# Mutating a minibinder against a Knoellia DUF6318 protein

The target is a DUF6318 domain-containing protein from Knoellia, possibly just one domain of it. The site spans helices, neighbouring strands and adjoining loops. Structures and effects on binding all come from prediction, and none has been measured.

Target: MRVPDAAKAHTEAGAIEFAKFVVNQADLAYVNVDDSVIKTLSGPSCEGCDVTIKGVADQKAAGERQVAPSLTILATNVLPSQNPDAYDVQVQVRSEKVDIVDTKGKTVNSTQAGKGVYRVATRWDGKQWTVADMGVE

Starting binder, 87 residues: PRRLRYLGRVNPFQPVPSVDDDLGFSLWYRNGRVIVTVTHGDDRVTKTFPLDNTRPVTIRLESGITVTIINENSYYLFYIYDDDDDD

The binder meets the site mainly through the loop containing its residues 11 to 17 and through its second strand. Each round mutates the template, the best binder so far, and is compared with it.

## Proline 15 to glycine, leucine 27 to proline

Once proline 15 to glycine and leucine 27 to proline are in the sequence, predicted affinity is lower, and no reliable pose emerges. Binder Pro15 packs against target Leu71, Ser95, Gly116 and Tyr118, while Leu27 hydrogen-bonds backbone to backbone with target Val136. Glycine removes packing surface and proline suits strands poorly, so either could be responsible.

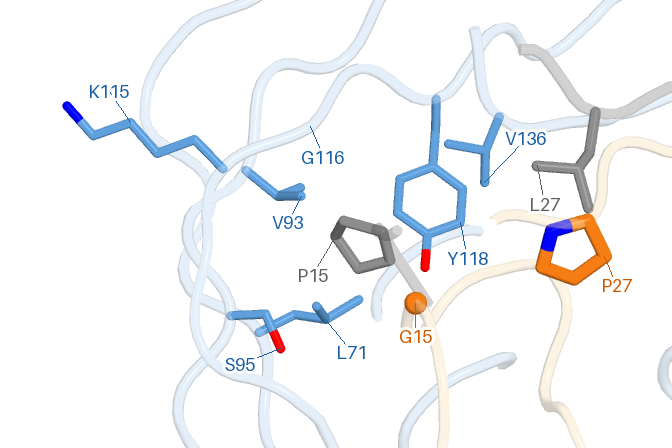
Binder Gly15 and Pro27 near target Tyr118 and Val136, with old side chains gray, new ones orange and target residues blue. Here and below, any dashes link polar atoms that lie close in one sampled model; the description keeps to bonds found in a majority of the models.

## Tyrosine 29 to phenylalanine, arginine 30 to lysine

Following tyrosine 29 to phenylalanine and arginine 30 to lysine, modelled binding is about as good as the template's, which stays. Binder Phe29 still covers target Glu47 and Val51 and adds Gly48, suggesting the hydroxyl is dispensable. Binder residue 30 trades its salt bridge with target Asp133 for a backbone hydrogen bond to target Glu47.

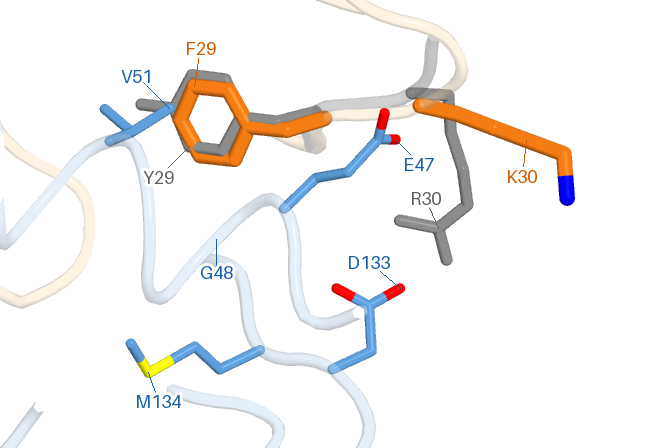
Binder Phe29 and Lys30 with target Glu47, Val51 and Asp133.

## Proline 17 to serine, tyrosine 75 to leucine

With proline 17 to serine and tyrosine 75 to leucine, predicted binding weakens and the pose becomes uncertain. Binder Pro17 rests on target Gln112, and Tyr75 hydrogen-bonds to target Gln59. Serine may loosen the loop, and leucine cannot make that side-chain bond.

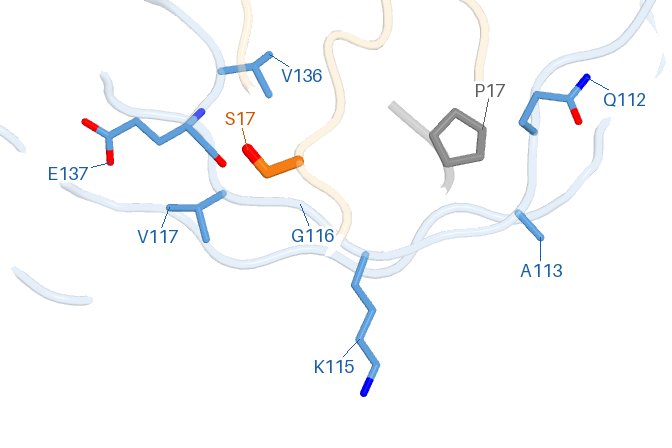
Proline 17 to serine, laid onto the earlier pose, near target Gln112.

## Arginine 9 to glutamine, arginine 30 to threonine

Arginine 9 to glutamine with arginine 30 to threonine classes as affinity-reducing in the prediction, leaving no dependable pose. Binder Arg9 lies against target Asn109, and Arg30 pairs with target Asp133. Short, neutral threonine cannot form that salt bridge, though either lost arginine may matter.

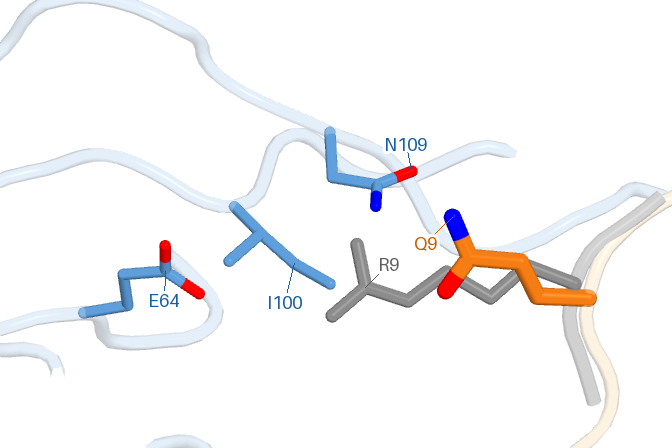
Arginine 9 to glutamine, laid onto the earlier pose, near target Asn109.

## Serine 26 to leucine

Serine 26 to leucine weakens the predicted interaction on its own, and the binder no longer docks convincingly. Its Ser26 hydrogen-bonds to the backbone of target Val136 and packs against Glu137. Leucine has no hydroxyl and is probably too bulky so close to the target's strand.

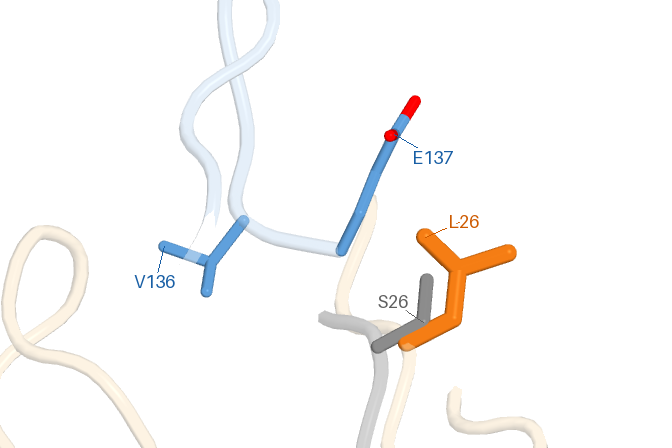
Serine 26 to leucine beside target Val136 and Glu137.

## Phenylalanine 25 to leucine, leucine 27 to phenylalanine

After phenylalanine 25 to leucine and leucine 27 to phenylalanine, computed affinity holds, and the template stays. Binder residue 25 only grazes target Glu137 either way. Residue 27 keeps its bond to target Val136, which runs through the backbone and so plausibly tolerates different side chains.

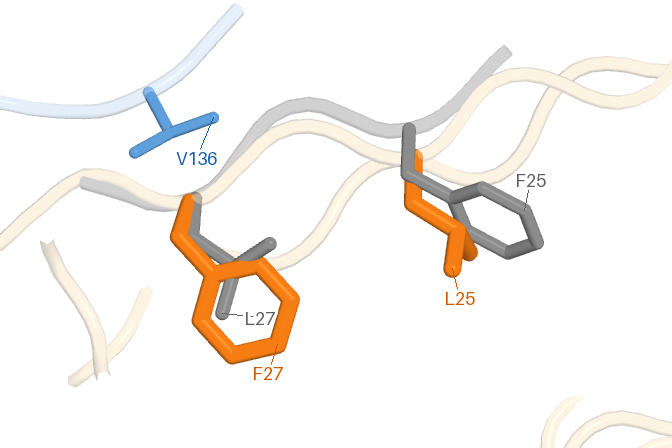
Binder Leu25 and Phe27 with target Val136.

## Asparagine 11 to arginine, proline 15 to isoleucine

Once asparagine 11 to arginine and proline 15 to isoleucine are in, predicted affinity is higher, and this becomes the template. Binder Arg11 keeps the packing on target Tyr30, reaches Ile100, and hydrogen-bonds to Gln59 and Gln66, as suits a long side chain tipped with donors. Binder Ile15 exchanges target Leu71 for Val93 while keeping Ser95, Gly116 and Tyr118.

Nearby, binder Pro12 gains a backbone bond to target Tyr30, while binder Gln14 loses its contacts with target Thr111 and Tyr118. Either mutation could drive the gain.

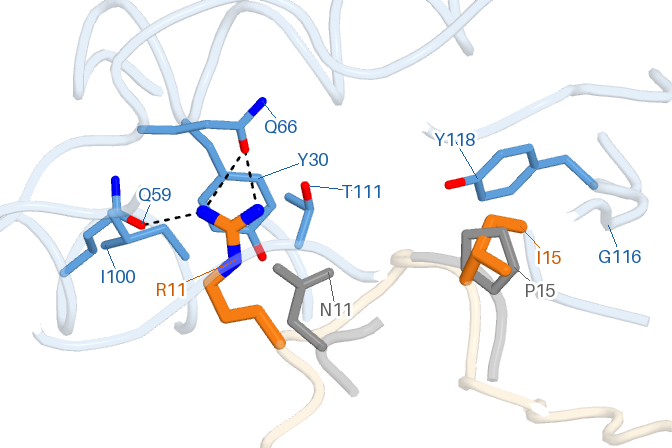
Binder Arg11 and Ile15 with target Tyr30, Gln59, Gln66, Ile100 and Tyr118.

## Arginine 30 to threonine, glycine 32 to aspartate

Following arginine 30 to threonine and glycine 32 to aspartate, modelled binding is far worse, with no trustworthy pose. Threonine again removes the partner of target Asp133. Binder Gly32 bonds through its backbone to target Glu47, so aspartate may both strain the loop and bring like charges together.

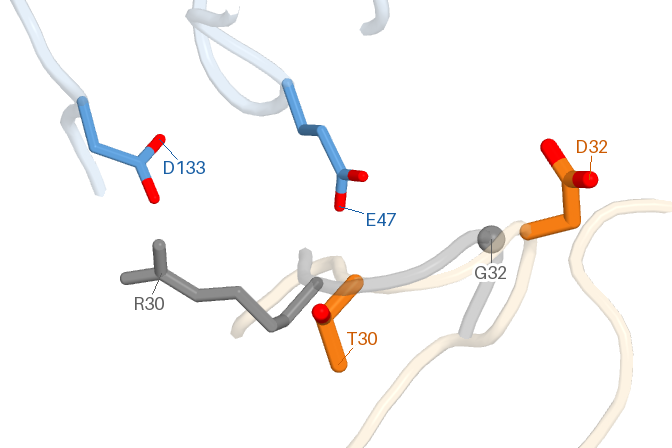
Binder Thr30 and Asp32 near target Glu47 and Asp133.

## Isoleucine 15 to valine, tyrosine 75 to tryptophan

With isoleucine 15 to valine and tyrosine 75 to tryptophan, predicted binding persists at about the same strength, so neither is kept. The shorter binder Val15 loses target Val93 but makes a backbone bond to target Tyr118. Binder Trp75 packs on target Ile100 and Asn109, where tyrosine only brushed Gln59. Gains and losses may cancel.

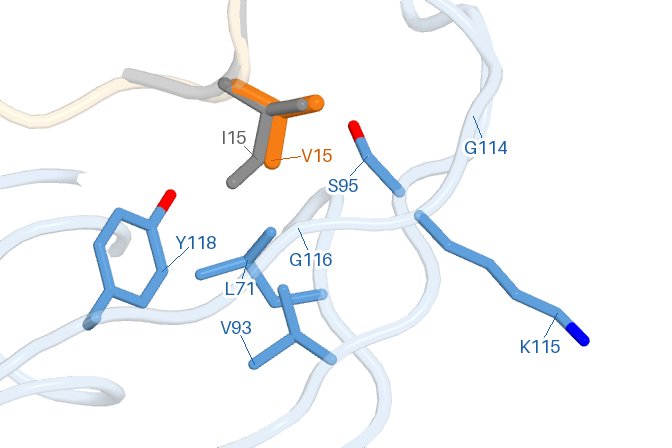
Isoleucine 15 to valine among target Val93, Ser95, Gly116 and Tyr118.

## Arginine 11 to phenylalanine, tyrosine 29 to isoleucine

Arginine 11 to phenylalanine with tyrosine 29 to isoleucine is predicted to reduce affinity. Binder Phe11 makes a backbone bond to target Tyr30 and packs on Val51, but its ring cannot replace arginine's bonds to target Gln59 and Gln66. Binder Ile29 loses target Gly48. The missing polar bonds are a plausible cause, though not an isolated one.

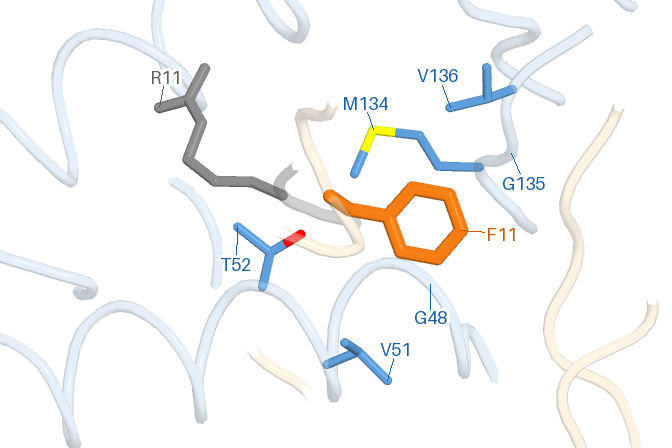
Arginine 11 to phenylalanine, with the old binder laid onto the new pose, and target Val51, Thr52 and Met134.

## Arginine 30 to lysine

Arginine 30 to lysine alone leaves the predicted interaction essentially as it is, and the template keeps arginine. This time binder Lys30 retains the salt bridge to target Asp133, suggesting that either long, positive side chain serves.

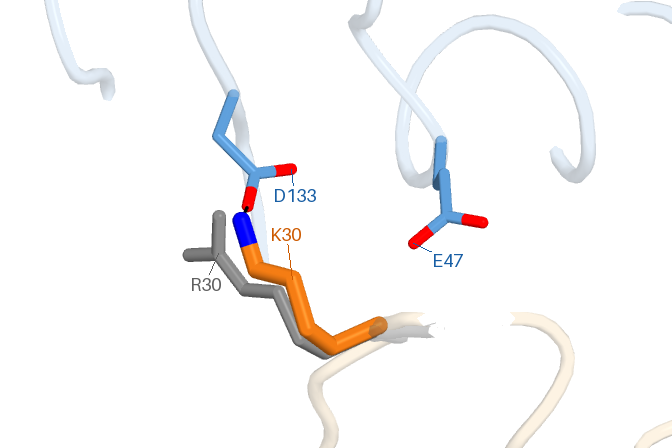
Arginine 30 to lysine with target Asp133 and Glu47.

## Phenylalanine 13 to valine, phenylalanine 25 to tryptophan

As a result of phenylalanine 13 to valine and phenylalanine 25 to tryptophan, computed affinity drops sharply and the pose is unresolved. Binder Phe13 sits among target Ala26, Thr52, Tyr118, Met134 and Gly135, a pocket that valine may be too short to fill. Binder residue 25 is peripheral, but tryptophan's bulk could also interfere.

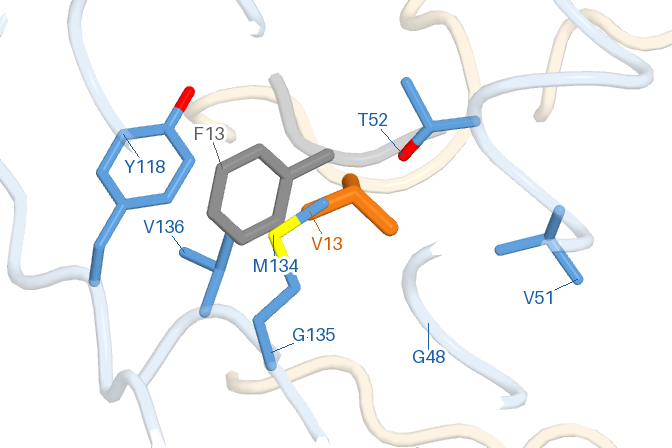
Phenylalanine 13 to valine among target Thr52, Tyr118 and Met134.

## Glutamine 14 to glutamate, leucine 27 to valine

Once glutamine 14 to glutamate and leucine 27 to valine are in, predicted affinity rises, and both are carried forward. Binder residue 14 leaves target Tyr30 and only skims Thr111, Tyr118 and Val136. Binder Val27 keeps the backbone bond to target Val136. Valine favors strands, which may help, but the contacts do not explain the gain.

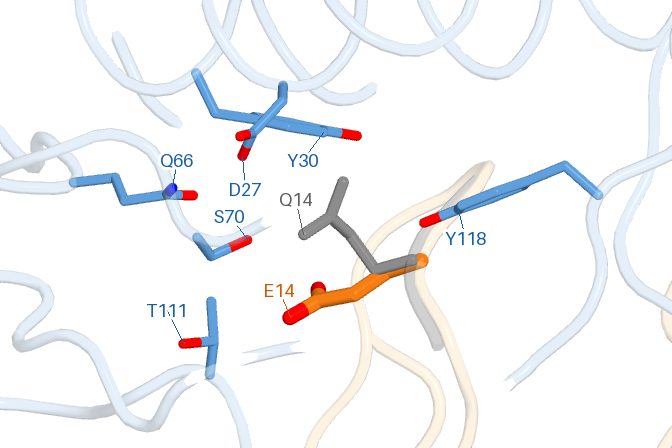
Glutamine 14 to glutamate near target Tyr30, Thr111 and Tyr118.

## Phenylalanine 13 to glycine, proline 17 to asparagine

Following phenylalanine 13 to glycine and proline 17 to asparagine, modelled binding is much poorer, with no credible pose. Glycine offers nothing to the pocket by target Tyr118 and Met134, and asparagine replaces the ring resting on target Gln112. Both probably make the binder's loop more flexible too.

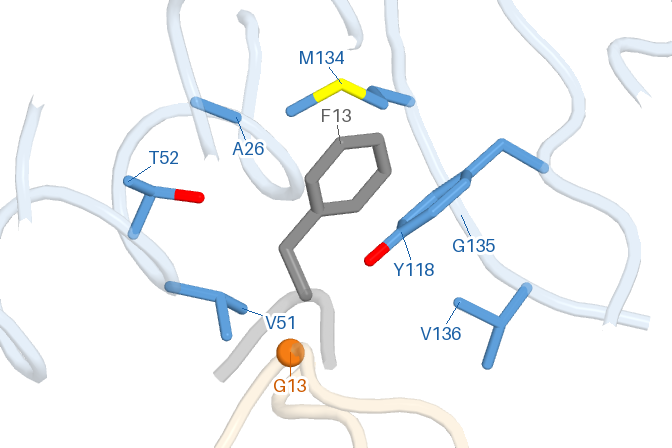
Phenylalanine 13 to glycine among target Ala26, Tyr118 and Met134.

## Glutamate 14 to proline, leucine 51 to alanine

With glutamate 14 to proline and leucine 51 to alanine, predicted binding weakens. Binder Pro14 only grazes target Val136, and binder Ala51 loses leucine's contact with target Val51. Binder Arg11 also leaves target Ile100, and Pro12 loses target Tyr30 and Gly55, suggesting that the loop sits less well.

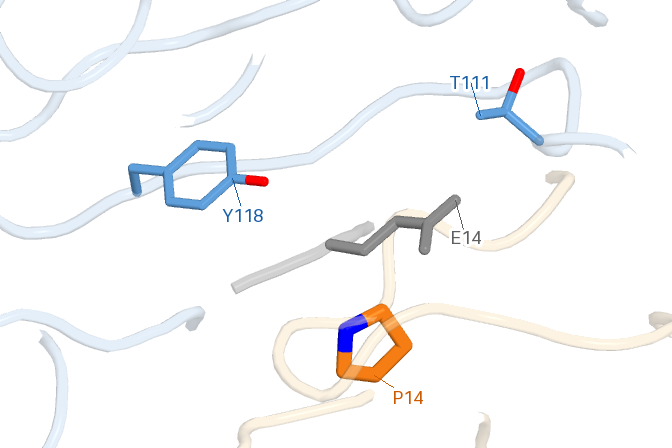
Glutamate 14 to proline near target Thr111 and Tyr118.

## Phenylalanine 13 to asparagine, tyrosine 75 to phenylalanine

Phenylalanine 13 to asparagine with tyrosine 75 to phenylalanine comes out as affinity-reducing in the model. Binder Asn13 keeps the backbone bond to target Tyr118 and hydrogen-bonds to Thr52 and the Gly48 backbone, but these seem poor substitutes for nonpolar packing. Binder Phe75 also lacks the bond that tyrosine makes to target Glu64 in this template.

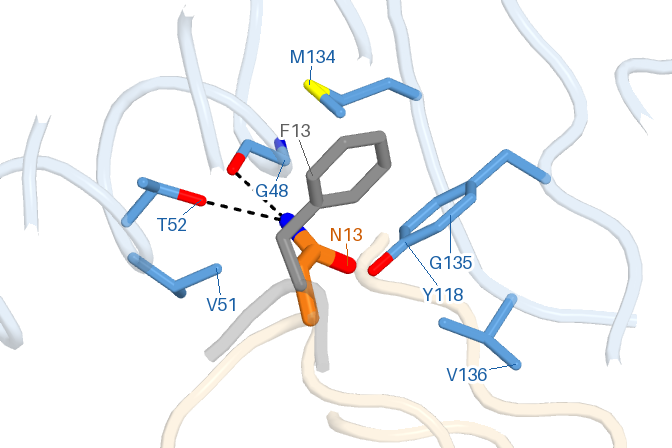
Phenylalanine 13 to asparagine with target Gly48, Thr52 and Tyr118.

## Leucine 7 to arginine

Leucine 7 to arginine strengthens the predicted interaction and joins the template. Binder Leu7 merely brushes target Gln112, and arginine makes no lasting contact, so the effect is presumably indirect. Binder Tyr6 now packs on target Gln112 and Arg9 bonds to the backbone of target Val108, while binder Ser74 and Tyr75 lose their bonds to target Asp58 and Glu64.

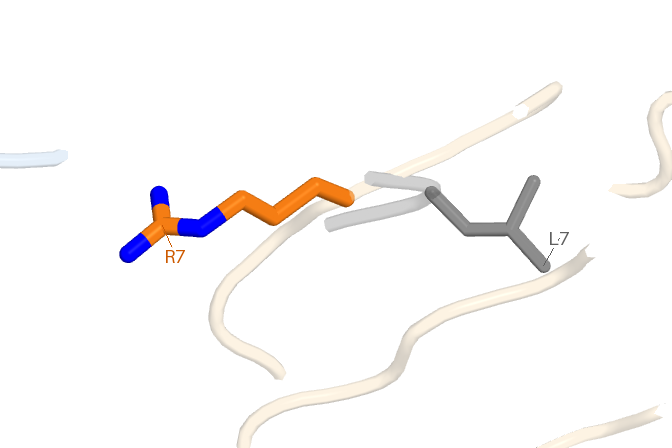
Leucine 7 to arginine, with no target residue close enough to draw.

## Arginine 11 to methionine, tyrosine 29 to histidine

As a result of arginine 11 to methionine and tyrosine 29 to histidine, computed affinity falls steeply and the pose shifts. Binder Met11 packs on target Val51, giving up Tyr30, Ile100, Gln59 and Gln66. Binder His29 keeps target Val51 but loses Glu47 and Gly48. Methionine has length without arginine's donors, which may matter, though histidine could share the blame.

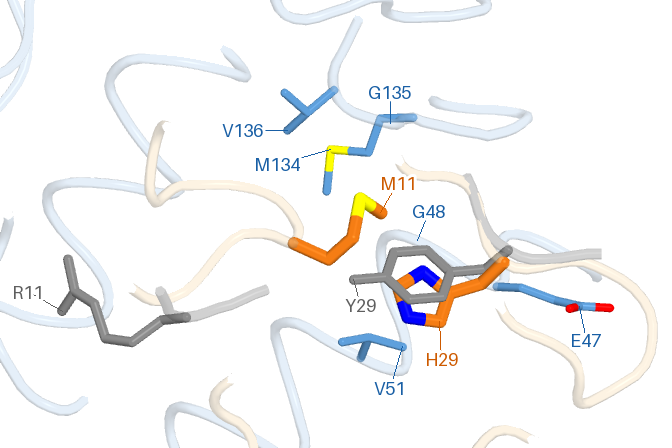
Binder Met11 and His29, with the old binder laid onto the new pose, and target Glu47, Gly48 and Val51.

## Phenylalanine 13 to leucine, arginine 60 to threonine

Once phenylalanine 13 to leucine and arginine 60 to threonine are in, predicted affinity is higher, and both are kept. Binder Leu13 retains target Met134, Gly135 and the backbone bond to Tyr118. It gives up packing on target Val23, Ala26, Thr52 and Tyr118 for Gly48, Val51 and Val136, so a sizeable aliphatic side chain appears to suffice.

Binder Asn73 and Ser74 gain bonds to target Lys54 and Asp58, respectively. Binder residue 60 makes no steady contact before or after, but an indirect contribution remains possible.

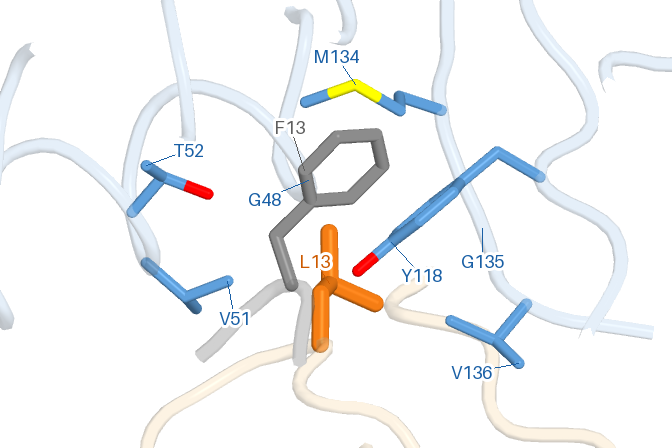
Phenylalanine 13 to leucine among target Gly48, Val51, Met134 and Val136.

## The resulting binder

The best design carries Arg7, Arg11, Leu13, Glu14, Ile15, Val27 and Thr60. It is predicted to bind far better than the starting binder, with a confidently modelled interface.

Final sequence: PRRLRYRGRVRPLEIVPSVDDDLGFSVWYRNGRVIVTVTHGDDRVTKTFPLDNTRPVTITLESGITVTIINENSYYLFYIYDDDDDD

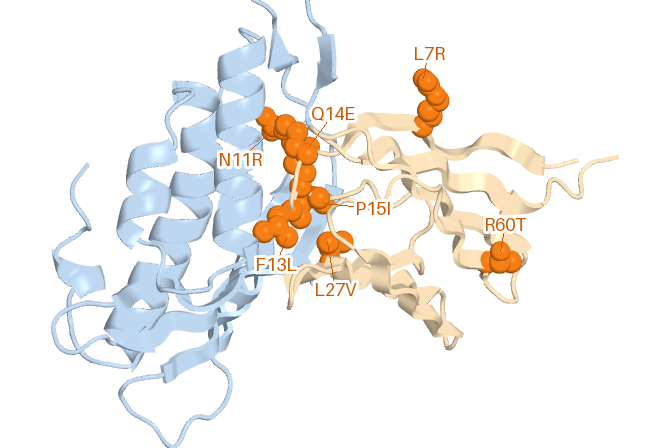
The final complex, target pale blue and binder pale orange, with side chains that differ from the start as orange spheres.

## What this target wants

In the binder's loop, the predictions favor arginine at 11, reaching target Gln59 and Gln66; leucine or phenylalanine at 13, against target Met134 and Gly135; and a branched nonpolar residue at 15, by target Ser95 and Gly116. Proline at 17 rests on target Gln112.

Along the binder's second strand, they favor serine at 26 and a strand-compatible residue at 27, both bonding to the backbone of target Val136. Binder Trp28, never varied, covers the target's strand from Asp133 to Glu137. Position 29 suits tyrosine or phenylalanine over target Glu47 and Val51, and position 30 arginine or lysine facing target Asp133.

Leucine at binder position 26 is disfavored on its own. The other warnings come from paired mutations and are less certain: avoid small or polar residues at 13, nonpolar ones at 11, glycine at 15, replacing proline at 17, proline at 27, threonine at 30 and aspartate at 32.